Substitutions in a minibinder against a Salinarimonas soli response regulator

The target is a response regulator from Salinarimonas soli, possibly a single domain of it: MTVTVLFVEDDPDLRDVIAYELDLAGFKVLTAGTGEEALEILRERPGAVDWLFTDIRLPGLIDGWRVADEFRFTYPLRPVIFATGAAQERSRDMIESLFMRKPYRASEIVSAFHVLREGWFSCGDDVEALRHIKQRPLGPKLSWAPPGEEPAVAGWKA

Starting minibinder: MRKLSKEELKAVAKFAIAEKKLGVKLVKEYIEEGASPEEIEEIIDFHEENFERKLKILKEQLQ

Here is the predicted structure of the unmutated complex.
Amino acid sequence: MTVTVLFVEDDPDLRDVIAYELDLAGFKVLTAGTGEEALEILRERPGAVDWLFTDIRLPGLIDGWRVADEFRFTYPLRPVIFATGAAQERSRDMIESLFMRKPYRASEIVSAFHVLREGWFSCGDDVEALRHIKQRPLGPKLSWAPPGEEPAVAGWKA
Amino acid sequence: MRKLSKEELKAVAKFAIAEKKLGVKLVKEYIEEGASPEEIEEIIDFHEENFERKLKILKEQLQ
Repeated sequence: MTVTVLFVEDDPDLRDVIAYELDLAGFKVLTAGTGEEALEILRERPGAVDWLFTDIRLPGLIDGWRVADEFRFTYPLRPVIFATGAAQERSRDMIESLFMRKPYRASEIVSAFHVLREGWFSCGDDVEALRHIKQRPLGPKLSWAPPGEEPAVAGWKA
Repeated sequence: MRKLSKEELKAVAKFAIAEKKLGVKLVKEYIEEGASPEEIEEIIDFHEENFERKLKILKEQLQ
């Protein structure tokens, strides 16, 4: 039941605060200040990290995209949260990811992990949500419609 | 974008829902903390954009 998080952030004060807050929230937390350090942790402890949080921009040669690629190489569906200050996204990285806008507060990161924990271990409802998304009037599946217009989607607390 | 597996499509749906829930949760926190309307708008826009991008992926894959 304890989720192990690798939290990659180059600001040592922010890293310490968030690690403390996540620990209080019941997560086991590993931290890294660089992409290189993050890769070392992933390689030394294969399979031990359940979820990744990383800044996209990190000091050195290894950015957050590369850390996420390494993380997902063995476990392609494990969650990643990316922190971004710019609208630089790759469509691949939208698949199994959340994005956090920088600057962020520690409480926002804790909230993101709570939302993931609540939804990730919930079974059955994801299949129902996918079916309602697929039933949107895309007629026949070629038109766009805003989300939240079907009764089952409306059942989610917005 | 390549064709996504069934499991990948389920993950996109799960993360789309999570994105919406996160946006709502953060807006509530910003309001409670007295954030400016501009700050609240920025959080809304950011997470709604991310949600819409994930919905677009699902719509394209289900064509």

Each effect comes from comparing predicted interfaces, so structures and outcomes are computed, not measured.

Q: What would you expect if E7G, E42D and F46W were applied to the binder together?

A: Expect stronger binding, probably. This variant becomes the incumbent, the best design so far. In helix 2, W46 keeps phenylalanine's contacts with target T84, M100 and R101, reaches R90 and hydrogen-bonds to the F99 backbone. The shorter D42 loses a salt bridge to target R101, while position 7, in helix 1, still only grazes target L77. The pose shifts, and this variant alone cannot apportion the credit.

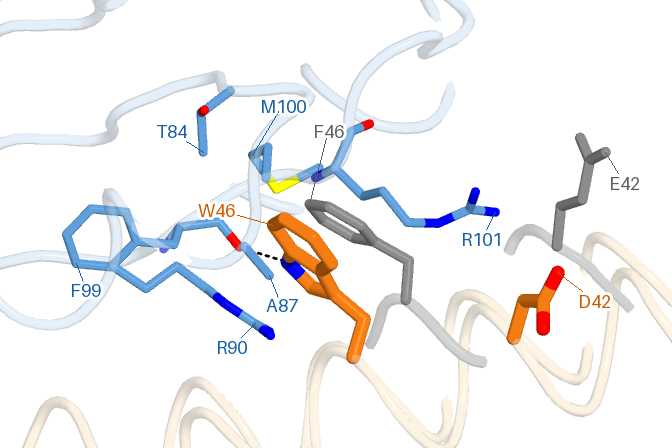
F46W and E42D, with old side chains gray and new ones orange, beside target T84, R90, F99 and R101 in blue. In every panel, a dashed line is a polar contact in that particular model; the description keeps to bonds found in a majority of the models.

Q: What does W46F do to the interaction with the target?

A: It loosens the predicted interaction, so W46 stays. Phenylalanine covers much the same patch but loses target R90 and the hydrogen bond to the F99 backbone. Binder N50 loses its bond there too. This reversal isolates tryptophan's value, which probably comes from its larger ring and NH donor.

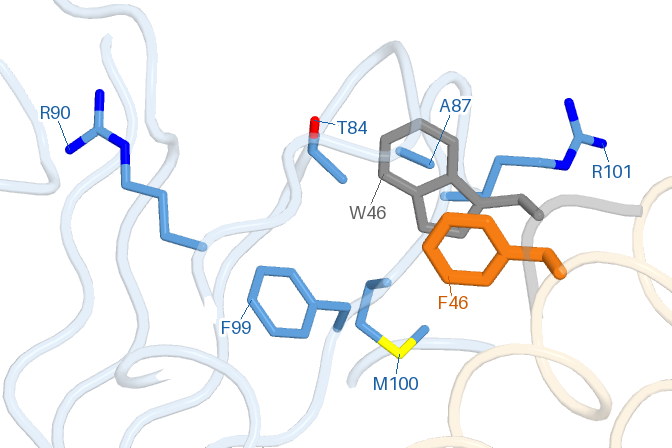
W46F beside target T84, R90, F99, M100 and R101.

Q: Is binding better after L4M, K21H and R53L, or not?

A: It is predicted to be worse, and all are dropped. M4, in the opening loop, still rests on target I95, and H21 in helix 1 settles against target V115. In helix 2, L53 removes a like charge near target R90 and meets M94. These changes look harmless, but the pose shifts and binder A13 leaves target D126 and V127, which may contribute.

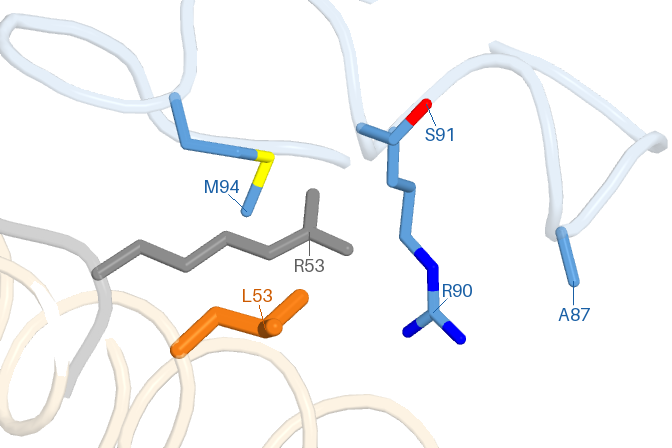
R53L near target R90 and M94.

Q: How should the K59Q variant rank against the incumbent?

A: Above it in predicted binding, so Q59 is carried forward. Lysine, late in helix 2, only brushes target K134. Glutamine lies against target R131 and hydrogen-bonds to the backbone of L130, R131 and I133. A neutral amide plausibly suits this positively charged stretch better than another positive charge.

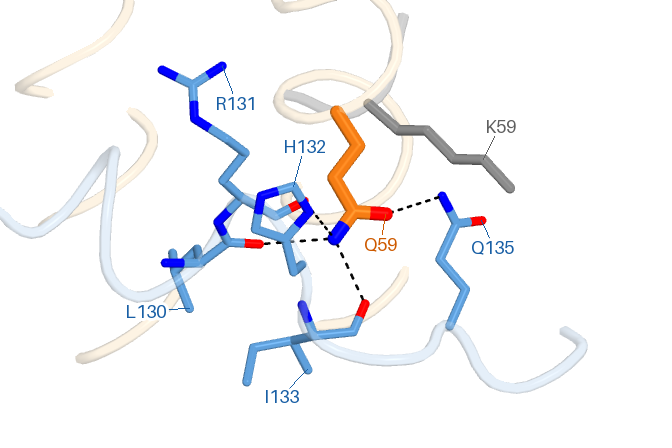
K59Q near target L130, R131 and I133, with the old binder laid onto the new pose.

Q: What would you expect from A13L?

A: Expect weaker binding, likely, so A13 stays. This helix 1 alanine sits against target D126 and V127, whereas leucine meets D126, A129 and L130. The pose shifts, and binder I17 loses target D126 and L130, suggesting that the extra bulk displaces the helix.

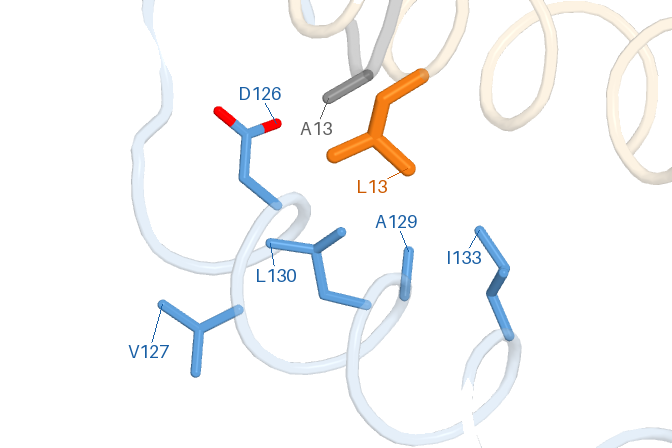
A13L among target D126, V127, A129 and L130.

Q: What does Y30L do to the interaction?

A: Nothing notable; the modelled interaction holds, and Y30 stays. Leucine, in helix 1, gives up tyrosine's hydrogen bond and packing with target E108. New links from binder E33 to target S107 and binder E39 to target R105 may compensate.

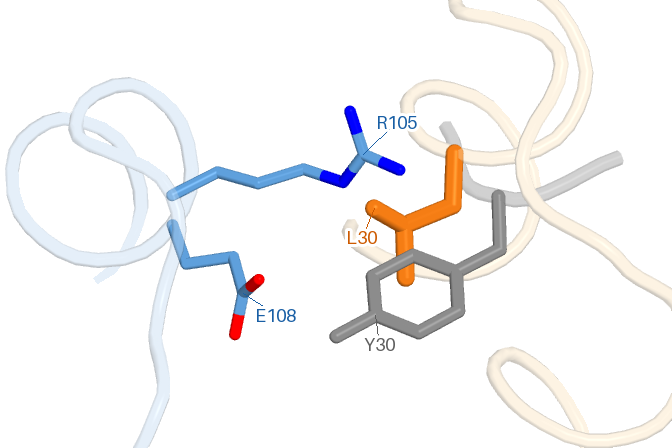
Y30L beside target R105 and E108.

Q: Is binding better after K14E, N50Y and L55D, or not?

A: No, the prediction is worse, and the incumbent stands. In helix 1, E14 forfeits lysine's salt bridge to target D126, hydrogen bonds to G119 and S122, and contact with W120. In helix 2, Y50 trades hydrogen bonds to target R90 and F99 for packing, and D55 abandons target L130 and I133. The pose also shifts. Placing acids near an aspartate and a hydrophobic patch looks costly, though neither is tested alone.

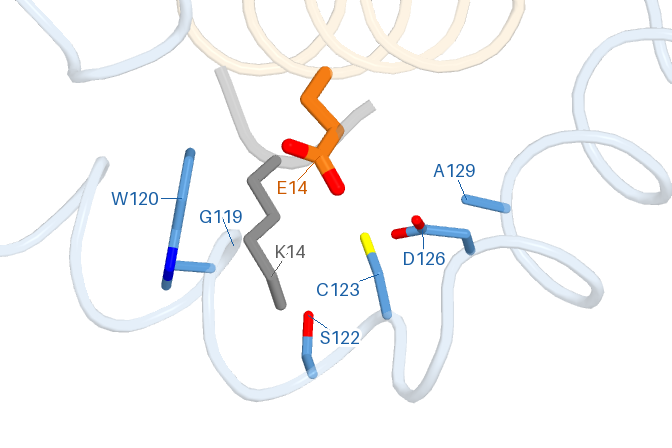
K14E near target G119, W120, S122 and D126.

Q: How should the E29R variant rank against the incumbent?

A: Below it in predicted binding, so E29 stays. This helix 1 position switches its hydrogen bond from target S111 to S107. The original bond may be better placed, but the contacts offer no clear explanation.

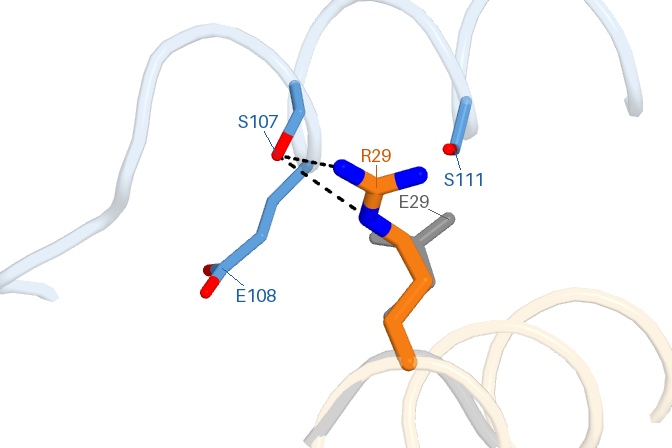
E29R beside target S107, E108 and S111.

Q: What would you expect if I17K were applied?

A: Expect roughly unchanged binding, with I17 retained. Lysine keeps this helix 1 position against target D126 and L130 and adds a salt bridge to D126. Binder K14 already pairs with that aspartate and now loses a hydrogen bond to target S122, perhaps cancelling any gain.

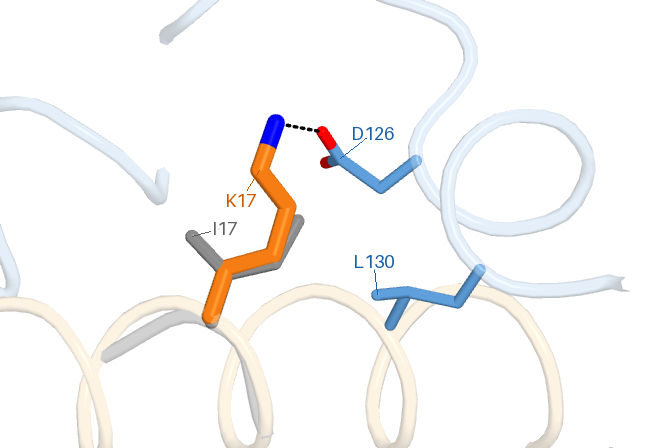
I17K beside target D126 and L130.

Q: What does E52S do to the interaction?

A: The computed interaction holds steady, and E52 stays. Either side chain in helix 2 merely skims target Q135, which may be why losing length and charge matters little.

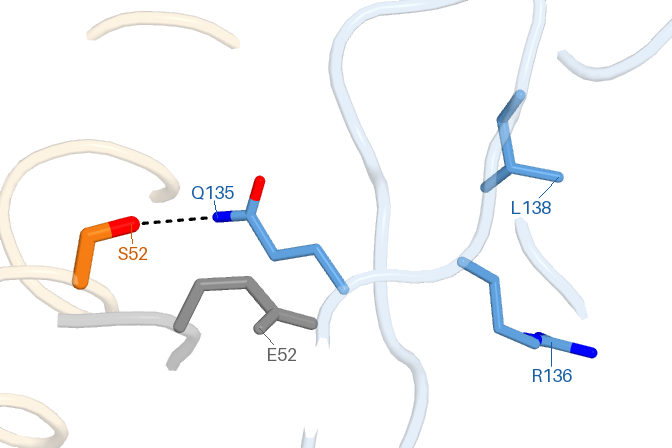
E52S near target Q135, R136 and L138.

Q: Is binding better after L26M, or not?

A: It is predicted to be far worse, so L26 stays. Both residues lie against target E108 from helix 1. Binder Y30 loses its packing there, and binder K14 loses a bond to target S122. Branched leucine may support its neighbours better than flexible methionine, but the contacts do not explain so large a drop.

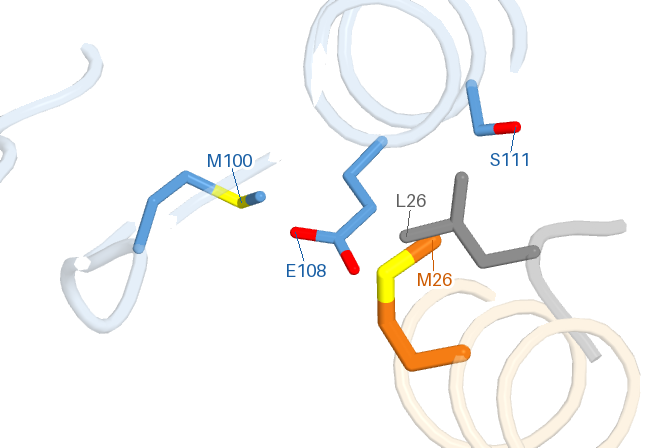
L26M beside target M100, E108 and S111.

Q: Where should the E41N variant rank against the incumbent?

A: Below it, by prediction, so E41 stays. This helix 2 glutamate sits at the fringe of target K141 and L142. Asparagine makes closer contact with L142 but removes a negative charge near K141, and that attraction may matter more.

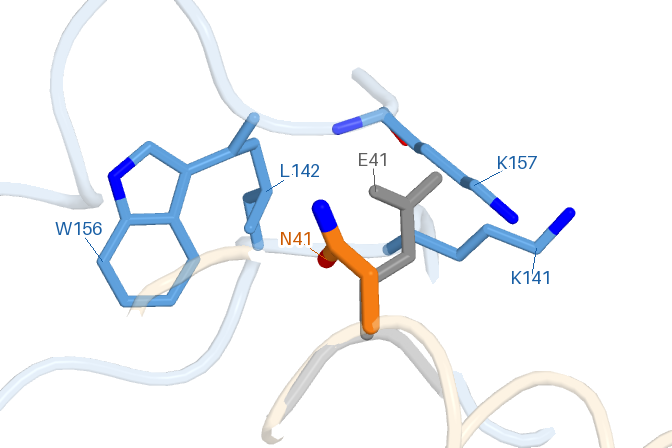
E41N near target K141 and L142, with the old binder laid onto the new pose.

Q: What would you expect from K54L?

A: Expect about the same binding, so K54 remains. In helix 2, a hydrogen bond to the target S97 backbone gives way to hydrophobic contact with I95, apparently an even trade.

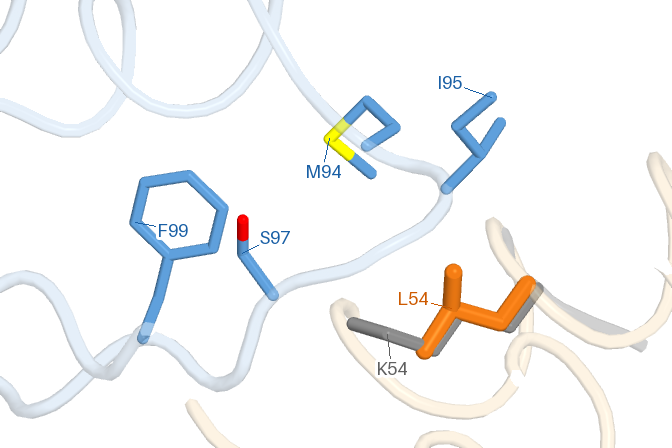
K54L beside target M94, I95 and S97.

Q: What do K14R, L26F and F51S do to the interaction?

A: They greatly loosen the predicted interaction, and none is kept. R14 preserves the salt bridge to target D126 but loses G119, W120 and S122, suggesting that charge alone cannot replace lysine's fit. F26 spreads onto target M100 and S111 as binder L22 loses M100. In helix 2, the small, polar S51 gives up target L130. Any of these could contribute.

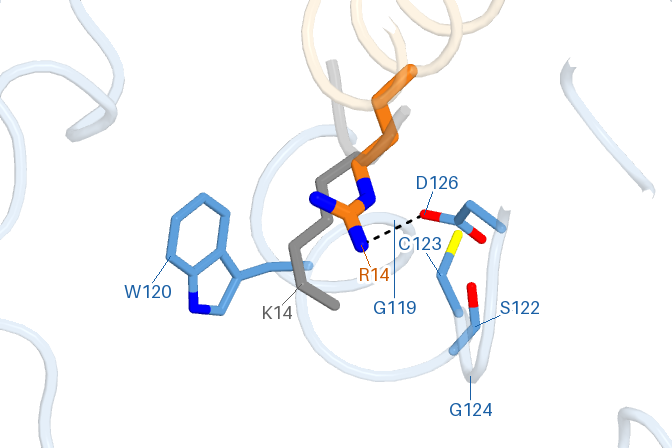
K14R near target G119, W120, S122 and D126.

Q: Is binding better after I17V, K54F and L55V, or not?

A: No, modelled binding is far worse, and the incumbent stands. V17 still touches target D126 and L130, but F54 loses the bond to target S97 with little packing in return, and V55 falls short of target L130 and I133. Binder E19 also loses its bond to the target F99 backbone. Shorter side chains around target L130 may be costly, though no substitution is isolated.

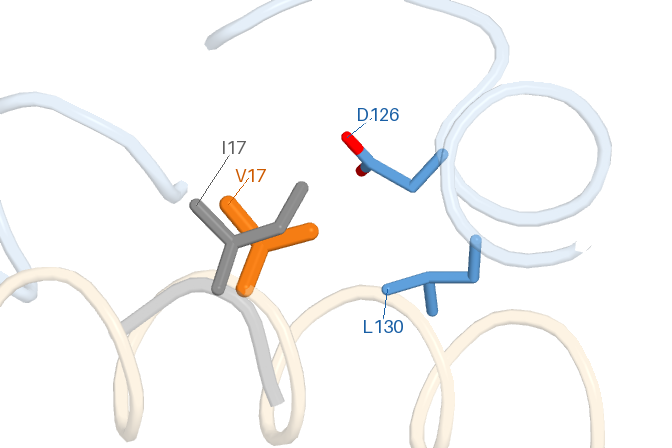
I17V beside target D126 and L130.

Q: How should the F15Y variant rank against the incumbent?

A: Above it in predicted binding, so Y15 is kept. The helix 1 ring leaves target P79 but stays against E96, S97, L98, L116 and W120. It gains hydrogen bonds to target R72 and the backbone of V80 and E96. The added hydroxyl probably satisfies polar groups bordering this hydrophobic pocket.

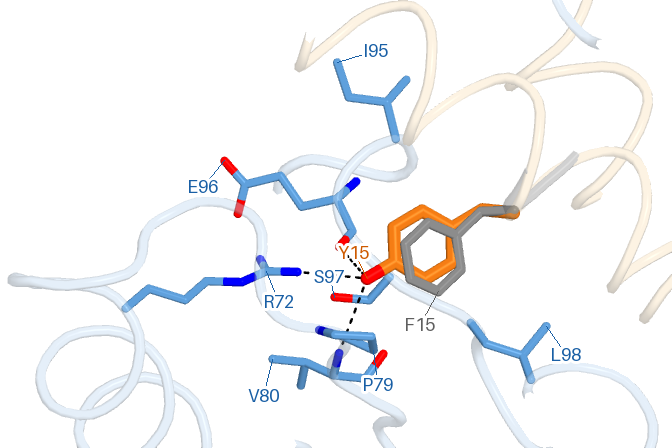
F15Y among target R72, V80, E96 and L98.

The best design overall carries E7G, F15Y, E42D, F46W and K59Q. Its interface is confidently modelled, and its predicted binding is far better than that of the starting design.

Final minibinder: MRKLSKGELKAVAKYAIAEKKLGVKLVKEYIEEGASPEEIEDIIDWHEENFERKLKILQEQLQ

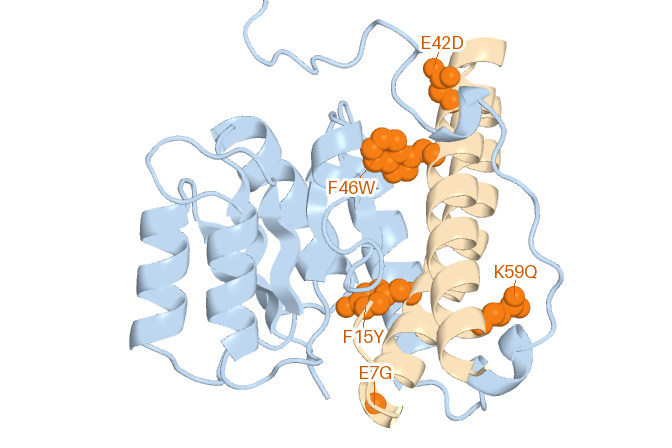
The final complex, with the target pale blue, the binder pale orange and the changed side chains as orange spheres.

The predictions favor side chains that combine packing with hydrogen bonds to the target's backbone. The clearest cases are tyrosine at binder position 15, in the pocket by target L98 and W120; tryptophan at 46, beside target F99; and glutamine at 59, along target L130 to I133. G7 and D42 have no separately shown benefit.

They also favor keeping the binder's small A13, its L26 and its acidic E29 and E41. Combined variants suggest, less firmly, lysine at 14 for target D126 and large hydrophobic residues at 51 and 55 for target L130. Binder positions 17, 30, 52 and 54 tolerate the single substitutions tried. The changes to avoid, by prediction, are bulk at 13, methionine at 26, arginine at 29, asparagine at 41 and, more tentatively, replacing K14 or thinning the hydrophobic cover over target L130.